# Fitting a minibinder to a DUF1795 protein

How can a small protein cover greasy side chains while satisfying the charged and polar groups around them? That is the problem posed by this site on a DUF1795 domain-containing protein from Comamonadaceae, where strands and a neighbouring helical segment display valine, leucine and aromatic rings alongside aspartate and arginine.

Target sequence: MPRFRAALLLAAAALGACSPTFNWREVRVDPAPLRAMLPCKPDHGSRVVAMGPRRVELAVTGCDAGGATFAVLQADLGDPGAVDEALRNWNRATLANLHAPEGRSQPFLPPGATPLPSSVRVSASGQRADGTAVRGEAAYFARGSSVFQAVVYAADPKPEAVQTFFDGLKFE

Starting minibinder, 71 residues: MESIKEKLEKNGISVEEIIKMASSSGLLERLREKLKGTGITEEQIKDLFVYLKAYFFGVITKEQLKEELAQ

Predicted starting complex, target first:
């Protein structure tokens, strides 16, 4: 009986070491706050950067799972009148960096976001910095004076993971 | 303190080599591994992570990224 119980415990421990590819949890992106669904424990960093004519604290929250990168980028512009143009410029610059000639755009407005013409979700095919193919989908939206990019990119993004990520975006 | 650019140069690592990492999966851990033993601090690695993501995701230009690394 002790050796049979010991074998079961070792088998259970081995099974407990296998994590699912996507382990979805809700995270907060302060200070908005935005709630987002991420498939893994996020990394977080923030630094002051130049964003157009402004020096802003850019916060990056994200993680990698299933061969995909999931991220939310946030900055407070300090001026709600600046957000629409900033989102348009951000969208354009991201497509340029992916070497994506055109993205396919559709309206996208998470619950609690400011209704804006620049509040969109864009899908594009492009290249990583090393020249390998990547497909990406990014949403641009704002609340108050804060702007957001929510992005998934991968060589072969899984449609259910992409849907879970974008459908999970909401403000409190 | 020495800038990230100065420390990279002292260790024979080009800024362009680091910029190519911007799209990498697991970027923060890959930076820790690549820059081990260079004298680049954990705080500077976190700075680099944010600047590389800012560049890749269209917040800053490559030129602005290089300026931040030289600070």
């Amino acid at each position: 009986m002790p050796r049979f119980r010991a074998a079961l415990l070792l088998a259970a421990a081995a099974l407990g070491a296998c994590s699912p590819t996507f382990n979805w949890r809700e995270v907060r992106v302060d200070p908005a706050p935005l709630r987002a669904m991420l498939p893994c424990k996020p990394d977080h960093g923030s630094r002051v950067v130049a964003m157009g004519p402004r020096r802003v604290e850019l916060a990056v929250t994200g993680c990698d799972a299933g061969g995909a990168t999931f991220a939310v980028l946030q900055a407070d512009l300090g001026d709600p009148g600046a957000v629409d143009e900033a989102l348009r410029n951000w969208n354009r610059a991201t497509l340029a960096n992916l070497h994506a000639p055109e993205g396919r755009s559709q309206p996208f407005l998470p619950p609690g976001a400011t209704p804006l013409p620049s509040s969109v979700r864009v899908s594009a095919s492009g290249q990583r910095a090393d020249g390998t193919a990547v497909r990406g989908e990014a949403a641009y939206f704002a609340r108050g004076s804060s702007v957001f990019q929510a992005v998934v990119y991968a060589a072969d993004p899984k449609p259910e993971a992409v849907q879970t990520f974008f459908d999970g975006l909401k403000f409190e | 303190m020495e800038s990230i650019k100065e420390k990279l140069e002292k260790n024979g690592i080009s800024v362009e080599e680091i910029i190519k990492m911007a799209s990498s999966s697991g970027l923060l851990e890959r930076l820790r591994e690549k820059l081990k033993g260079t004298g680049i601090t954990e705080e500077q690695i976190k700075d680099l992570f944010v600047y590389l993501k800012a560049y890749f995701f269209g917040v800053i230009t490559k030129e602005q990224l290089k300026e931040e690394l030289a600070q």

Every structure and outcome here is computed, and none is measured. Each step changes the binder, starting from the baseline, the best design so far.

## Step 1

Does valine 59 to histidine weaken the interaction with the target?

Prediction: Yes, greatly. In a binder loop, Val59 rests against the target's Met51, Leu58 and Trp90. Histidine loses Trp90, and hydrogen bonds to target Tyr153 disappear elsewhere. A polar ring probably suits this greasy patch poorly.

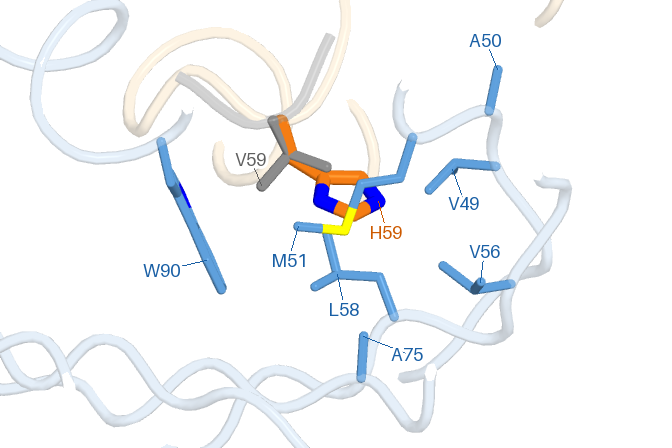
Valine 59 to histidine, with the old side chain gray, the new one orange, and target residues including Met51, Leu58 and Trp90 blue. The close-ups each come from a single predicted structure, whose polar contacts are dashed; the discussion ignores those that don't recur across predictions.

## Step 2

Is aspartate 47 to serine, with phenylalanine 49 to tyrosine, deleterious to binding?

Prediction: No, it is advantageous, and both changes join the baseline. On binder helix 4, Ser47 replaces a salt bridge to target Arg47 with a hydrogen bond, while Tyr49 keeps the contact with target Val60. These contacts do not explain the gain, and neither change is tested alone.

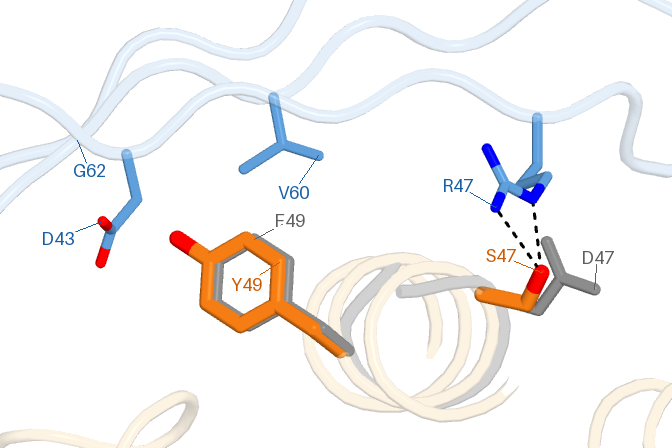
Aspartate 47 to serine and phenylalanine 49 to tyrosine, with target Arg47 and Val60.

## Step 3

Which binds more tightly, the alanine 54 to phenylalanine variant or the baseline?

Prediction: The baseline, by far. Ala54 in helix 4 only grazes target Leu58, whereas phenylalanine reaches target Val49, Leu58, Val60 and Leu73. Contacts with target Asp43 and Arg47 are lost elsewhere, suggesting that the ring fits at the wider interface's expense.

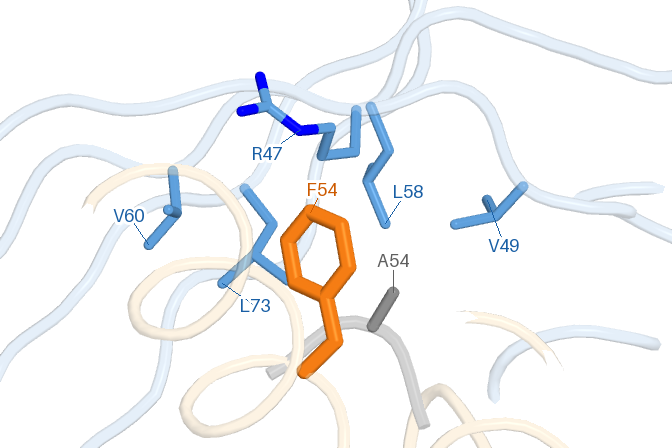
Alanine 54 to phenylalanine, with target Val49, Leu58, Val60 and Leu73.

## Step 4

What does glycine 58 to leucine do to target engagement?

Prediction: Probably much weaker engagement. Leucine turns this loop position's light contact with target Ala93, Thr94 and Asn97 into packing, but binder Glu43 loses its bonds to target Arg47. The added bulk may unseat the binder.

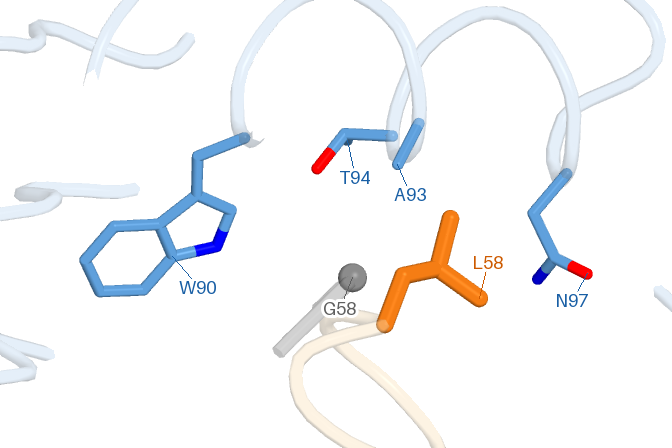
Glycine 58 to leucine, with target Trp90, Ala93, Thr94 and Asn97.

## Step 5

Do glutamate 43 to tyrosine and valine 50 to tryptophan together weaken the interaction?

Prediction: Yes, severely. In helix 4, Tyr43 trades the salt bridge to target Arg47 for hydrogen bonds to target Ser46. Trp50 leaves valine's place on target Gly45, Ser46 and Arg47 for Asp43, Val60 and Gly62. The whole binder shifts, and either change could be responsible.

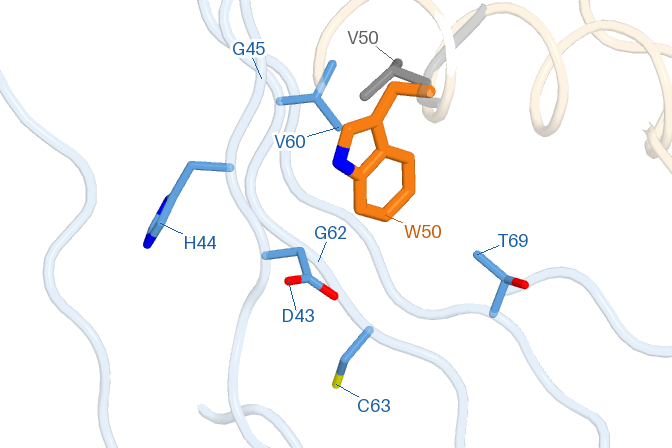
Valine 50 to tryptophan, with the old binder laid onto the new pose, beside target Asp43, Val60 and Gly62.

## Step 6

Is lysine 46 to leucine deleterious to binding?

Prediction: No, it helps, and Leu46 enters the baseline. Lysine only brushes target Arg47, and leucine adds just a light touch on target His44. With so little contact, the benefit may come from removing a positive charge near arginine or steadying helix 4.

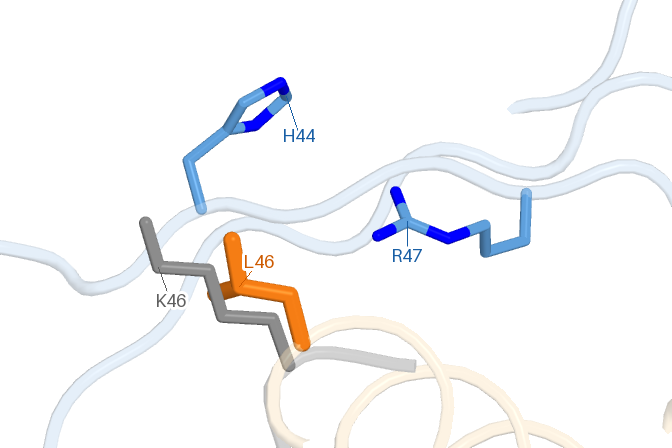
Lysine 46 to leucine, with target His44 and Arg47.

## Step 7

Compare valine 50 to alanine with the baseline: which binds more tightly?

Prediction: The baseline, by a wide margin. Alanine still meets target Gly45, Ser46 and Arg47, but its lone methyl probably covers that strand less fully. Binder Ser25 also loses contact with target Asp64.

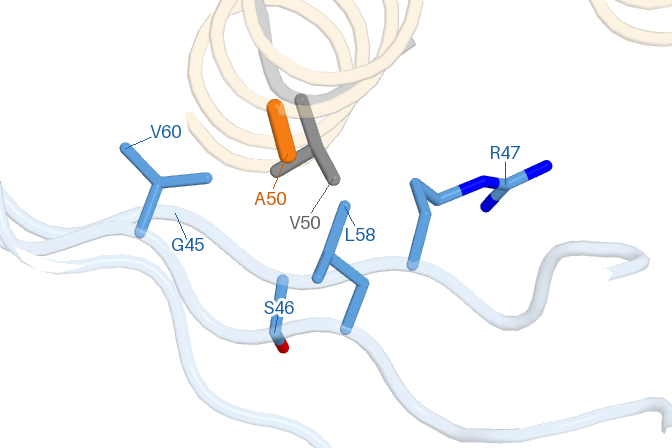
Valine 50 to alanine, with target Gly45, Ser46 and Arg47.

## Step 8

How does valine 50 to isoleucine, with glutamate 68 to leucine, affect engagement?

Prediction: Probably no real change, so the baseline stands. Ile50, branched and nonpolar like valine, keeps target Gly45 and Arg47 and exchanges Ser46 for Val60. In helix 5, Leu68 gives up the salt bridge to target Arg55. Both changes may be tolerated, or their effects may cancel.

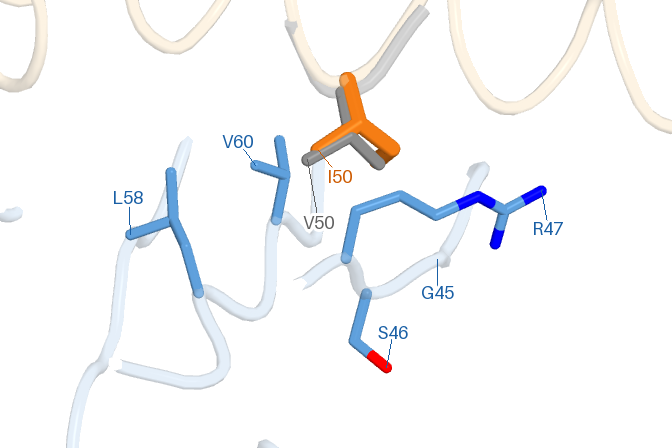
Valine 50 to isoleucine, with target Gly45, Arg47 and Val60.

## Step 9

Does leucine 46 to phenylalanine, with phenylalanine 57 to tyrosine, weaken the interaction?

Prediction: Yes, sharply. Phe46 settles against target His44, Gly45 and Arg47, while binder Tyr49 loses target Val60. At the end of helix 4, Tyr57 keeps phenylalanine's contacts with target Ala71, Leu73, Val151 and Tyr153. Burying a hydroxyl there may be costly, though Phe46 could also be at fault.

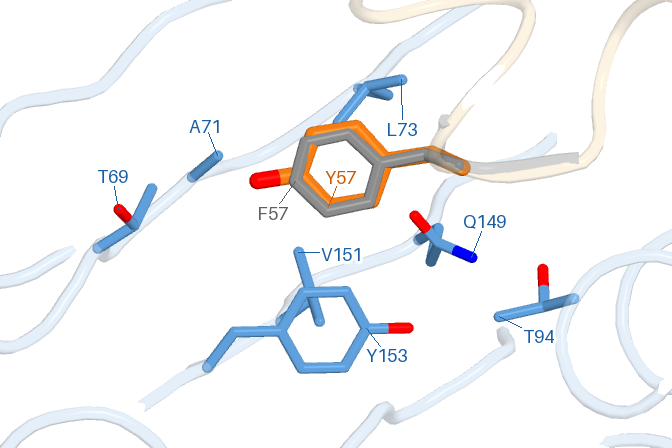
Phenylalanine 57 to tyrosine, with target Ala71, Leu73, Val151 and Tyr153.

## Step 10

Is leucine 46 to phenylalanine deleterious when paired with phenylalanine 57 to tryptophan?

Prediction: Yes, strongly. Phe46 now only skims the target. Trp57 keeps the backbone hydrogen bonds but packs against target Thr94 instead of Ala71. Its ring may be too large, but Phe46, shared with the previous step, remains a suspect.

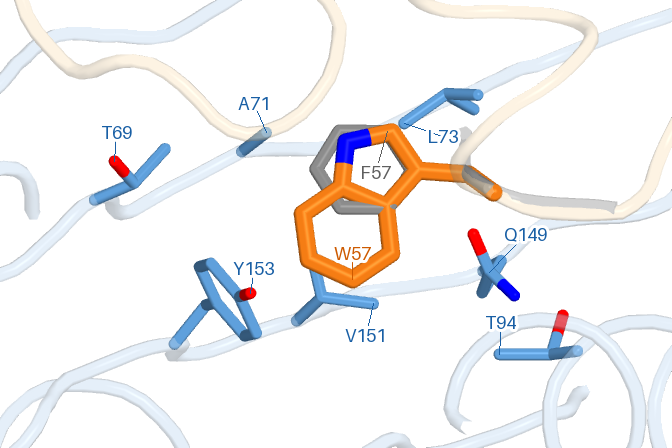
Phenylalanine 57 to tryptophan, with target Ala71, Leu73 and Thr94.

## Step 11

Which binds more tightly, the baseline or a variant combining tyrosine 49 to glycine and valine 50 to serine?

Prediction: The baseline, by a long way. Gly49 loses target Val60, and Ser50 retains only target Arg47. Reduced nonpolar coverage is a likely cause, and glycine may also loosen the helix.

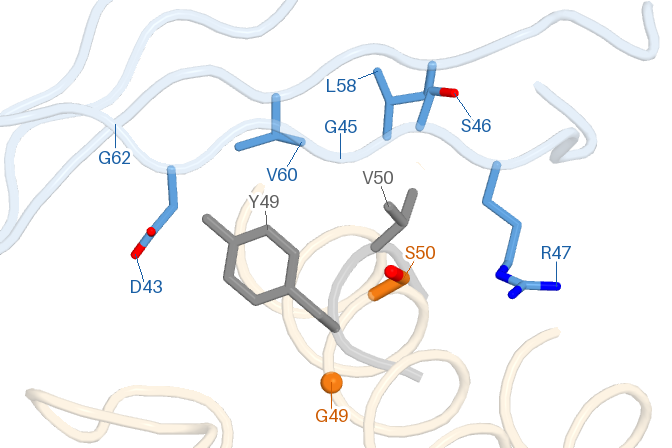
Tyrosine 49 to glycine and valine 50 to serine, with target Gly45, Arg47 and Val60.

## Step 12

What follows for target engagement from valine 59 to tyrosine?

Prediction: Probably far weaker engagement. Tyrosine keeps valine's partners and adds target Val49, Val56 and Ala75, while binder Ser23 stops packing against target Arg128. As with histidine, a larger, more polar side chain seems to fit poorly.

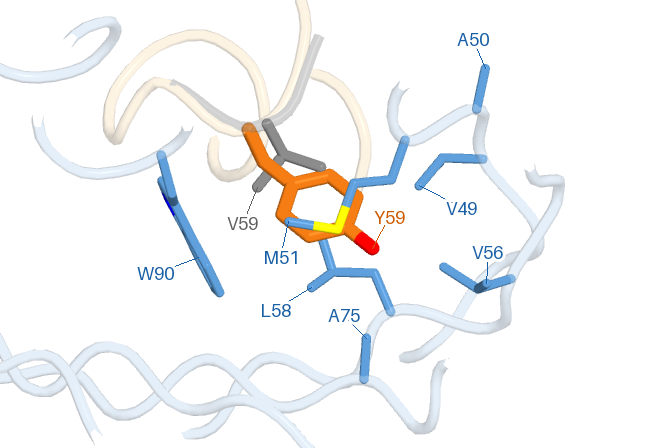
Valine 59 to tyrosine, with target Met51, Val56, Ala75 and Trp90.

## Step 13

Does valine 50 to asparagine weaken the interaction?

Prediction: Yes, greatly. The variant cannot be placed reliably on the target, so its contacts are unknown. A polar amide plausibly substitutes poorly for valine's packing against target Gly45, Ser46 and Arg47.

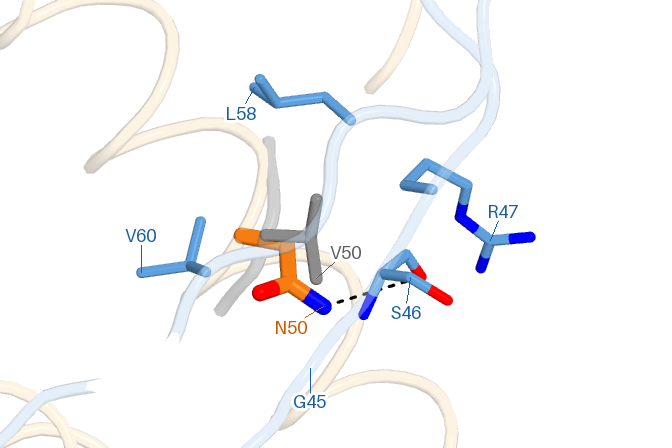
Valine 50 to asparagine, with target Gly45, Ser46 and Arg47.

## Step 14

Is serine 23 to phenylalanine, with valine 50 to histidine, deleterious to binding?

Prediction: Yes, highly. In helix 2, Phe23 keeps target Arg128 and adds Leu98. His50 trades target Ser46 for Val60, and contacts with target Asp43 and Asp64 disappear elsewhere. Earlier results at position 50 cast suspicion on histidine, but its effect is not isolated.

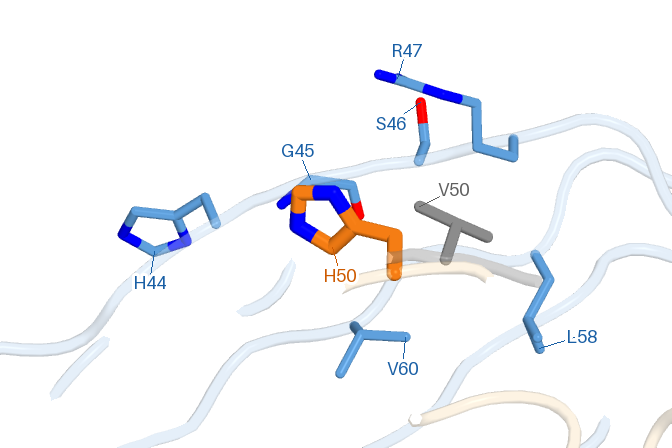
Valine 50 to histidine, with target Gly45, Arg47 and Val60.

## Step 15

Compare leucine 46 to tryptophan plus phenylalanine 57 to isoleucine with the baseline: which binds more tightly?

Prediction: The baseline, by far. Trp46 gains packing against target Asp43, His44 and Gly45. Ile57 loses target Ala71 and Val151, along with backbone hydrogen bonds to target Trp90 and Gln149. Isoleucine may lack the ring's reach, although either change could do the damage.

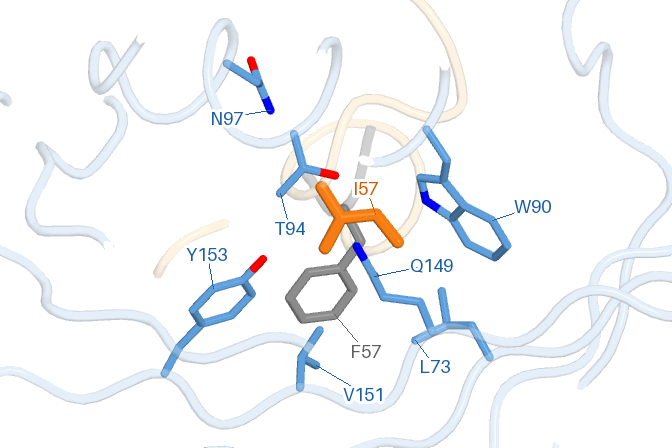
Phenylalanine 57 to isoleucine, with target Leu73, Trp90 and Tyr153.

## Step 16

What do glycine 26 to asparagine and phenylalanine 56 to glutamine together do to engagement?

Prediction: Probably stronger engagement, and both are carried forward. Loop residue Asn26 keeps the backbone hydrogen bond to target Asp64, and Gln56 in helix 4 still lies against target Tyr153. The unchanged contacts reveal neither why the pair helps nor which change matters.

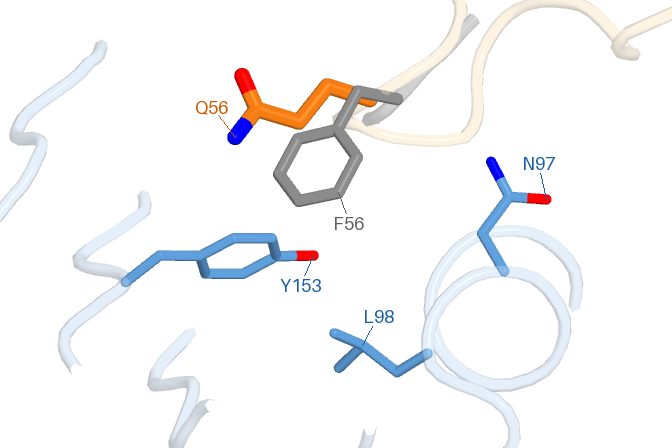
Phenylalanine 56 to glutamine, with target Asn97, Leu98 and Tyr153.

## Step 17

Does valine 59 to lysine weaken the interaction?

Prediction: Yes, severely. Lysine keeps target Leu58 and Trp90 but loses Met51, and binder Phe57 loses its backbone hydrogen bond to target Gln149. A long, charged side chain probably mismatches this nonpolar patch.

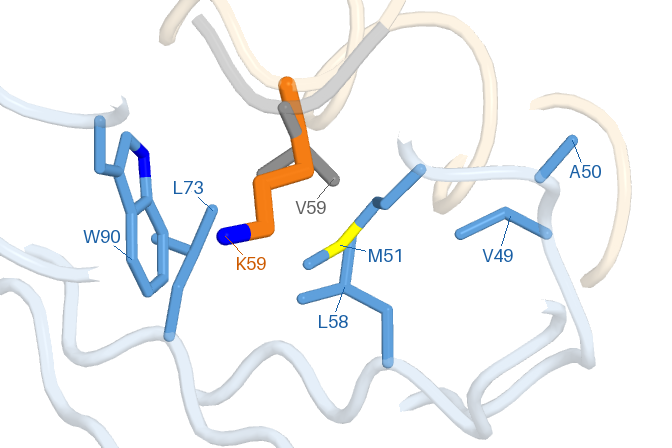
Valine 59 to lysine, with target Met51, Leu58 and Trp90.

## What this target wants

The best design comes from step 16 and is predicted to bind far better than the start. It carries glycine 26 to asparagine, lysine 46 to leucine, aspartate 47 to serine, phenylalanine 49 to tyrosine and phenylalanine 56 to glutamine.

Final sequence: MESIKEKLEKNGISVEEIIKMASSSNLLERLREKLKGTGITEEQILSLYVYLKAYQFGVITKEQLKEELAQ

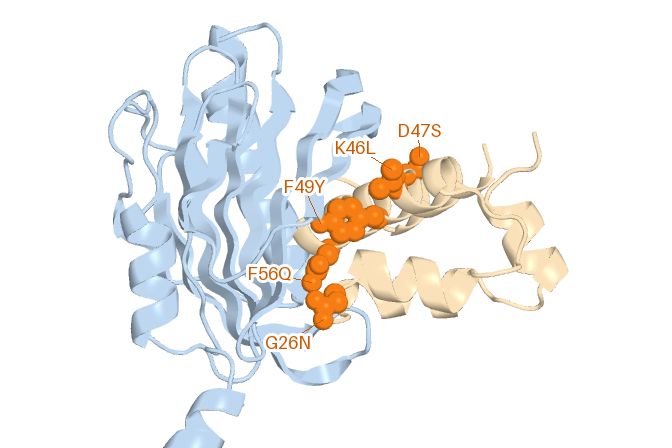
The final complex, with the target pale blue, the binder pale orange, and side chains that differ from the start as orange spheres.

Binder helix 4 and the following loop carry most of the modelled interface. The predictions favor compact, branched, nonpolar side chains at binder positions 50 and 59: valine, or perhaps isoleucine, against target Gly45 to Arg47, and valine against target Met51, Leu58 and Trp90. They also favor keeping binder Phe57 against target Leu73, Val151 and Tyr153, although its replacements are only tested alongside aromatic residues at position 46.

Around this core, the favored binder has Leu46, the Ser47 and Tyr49 pair, and the Asn26 and Gln56 pair, and it retains the salt bridge from Glu43 to target Arg47. The predictions argue against bulk at binder positions 54 and 58, smaller, polar or aromatic residues at 50, and large polar or charged residues at 59. Extra local contact is a poor guide when it costs contacts elsewhere.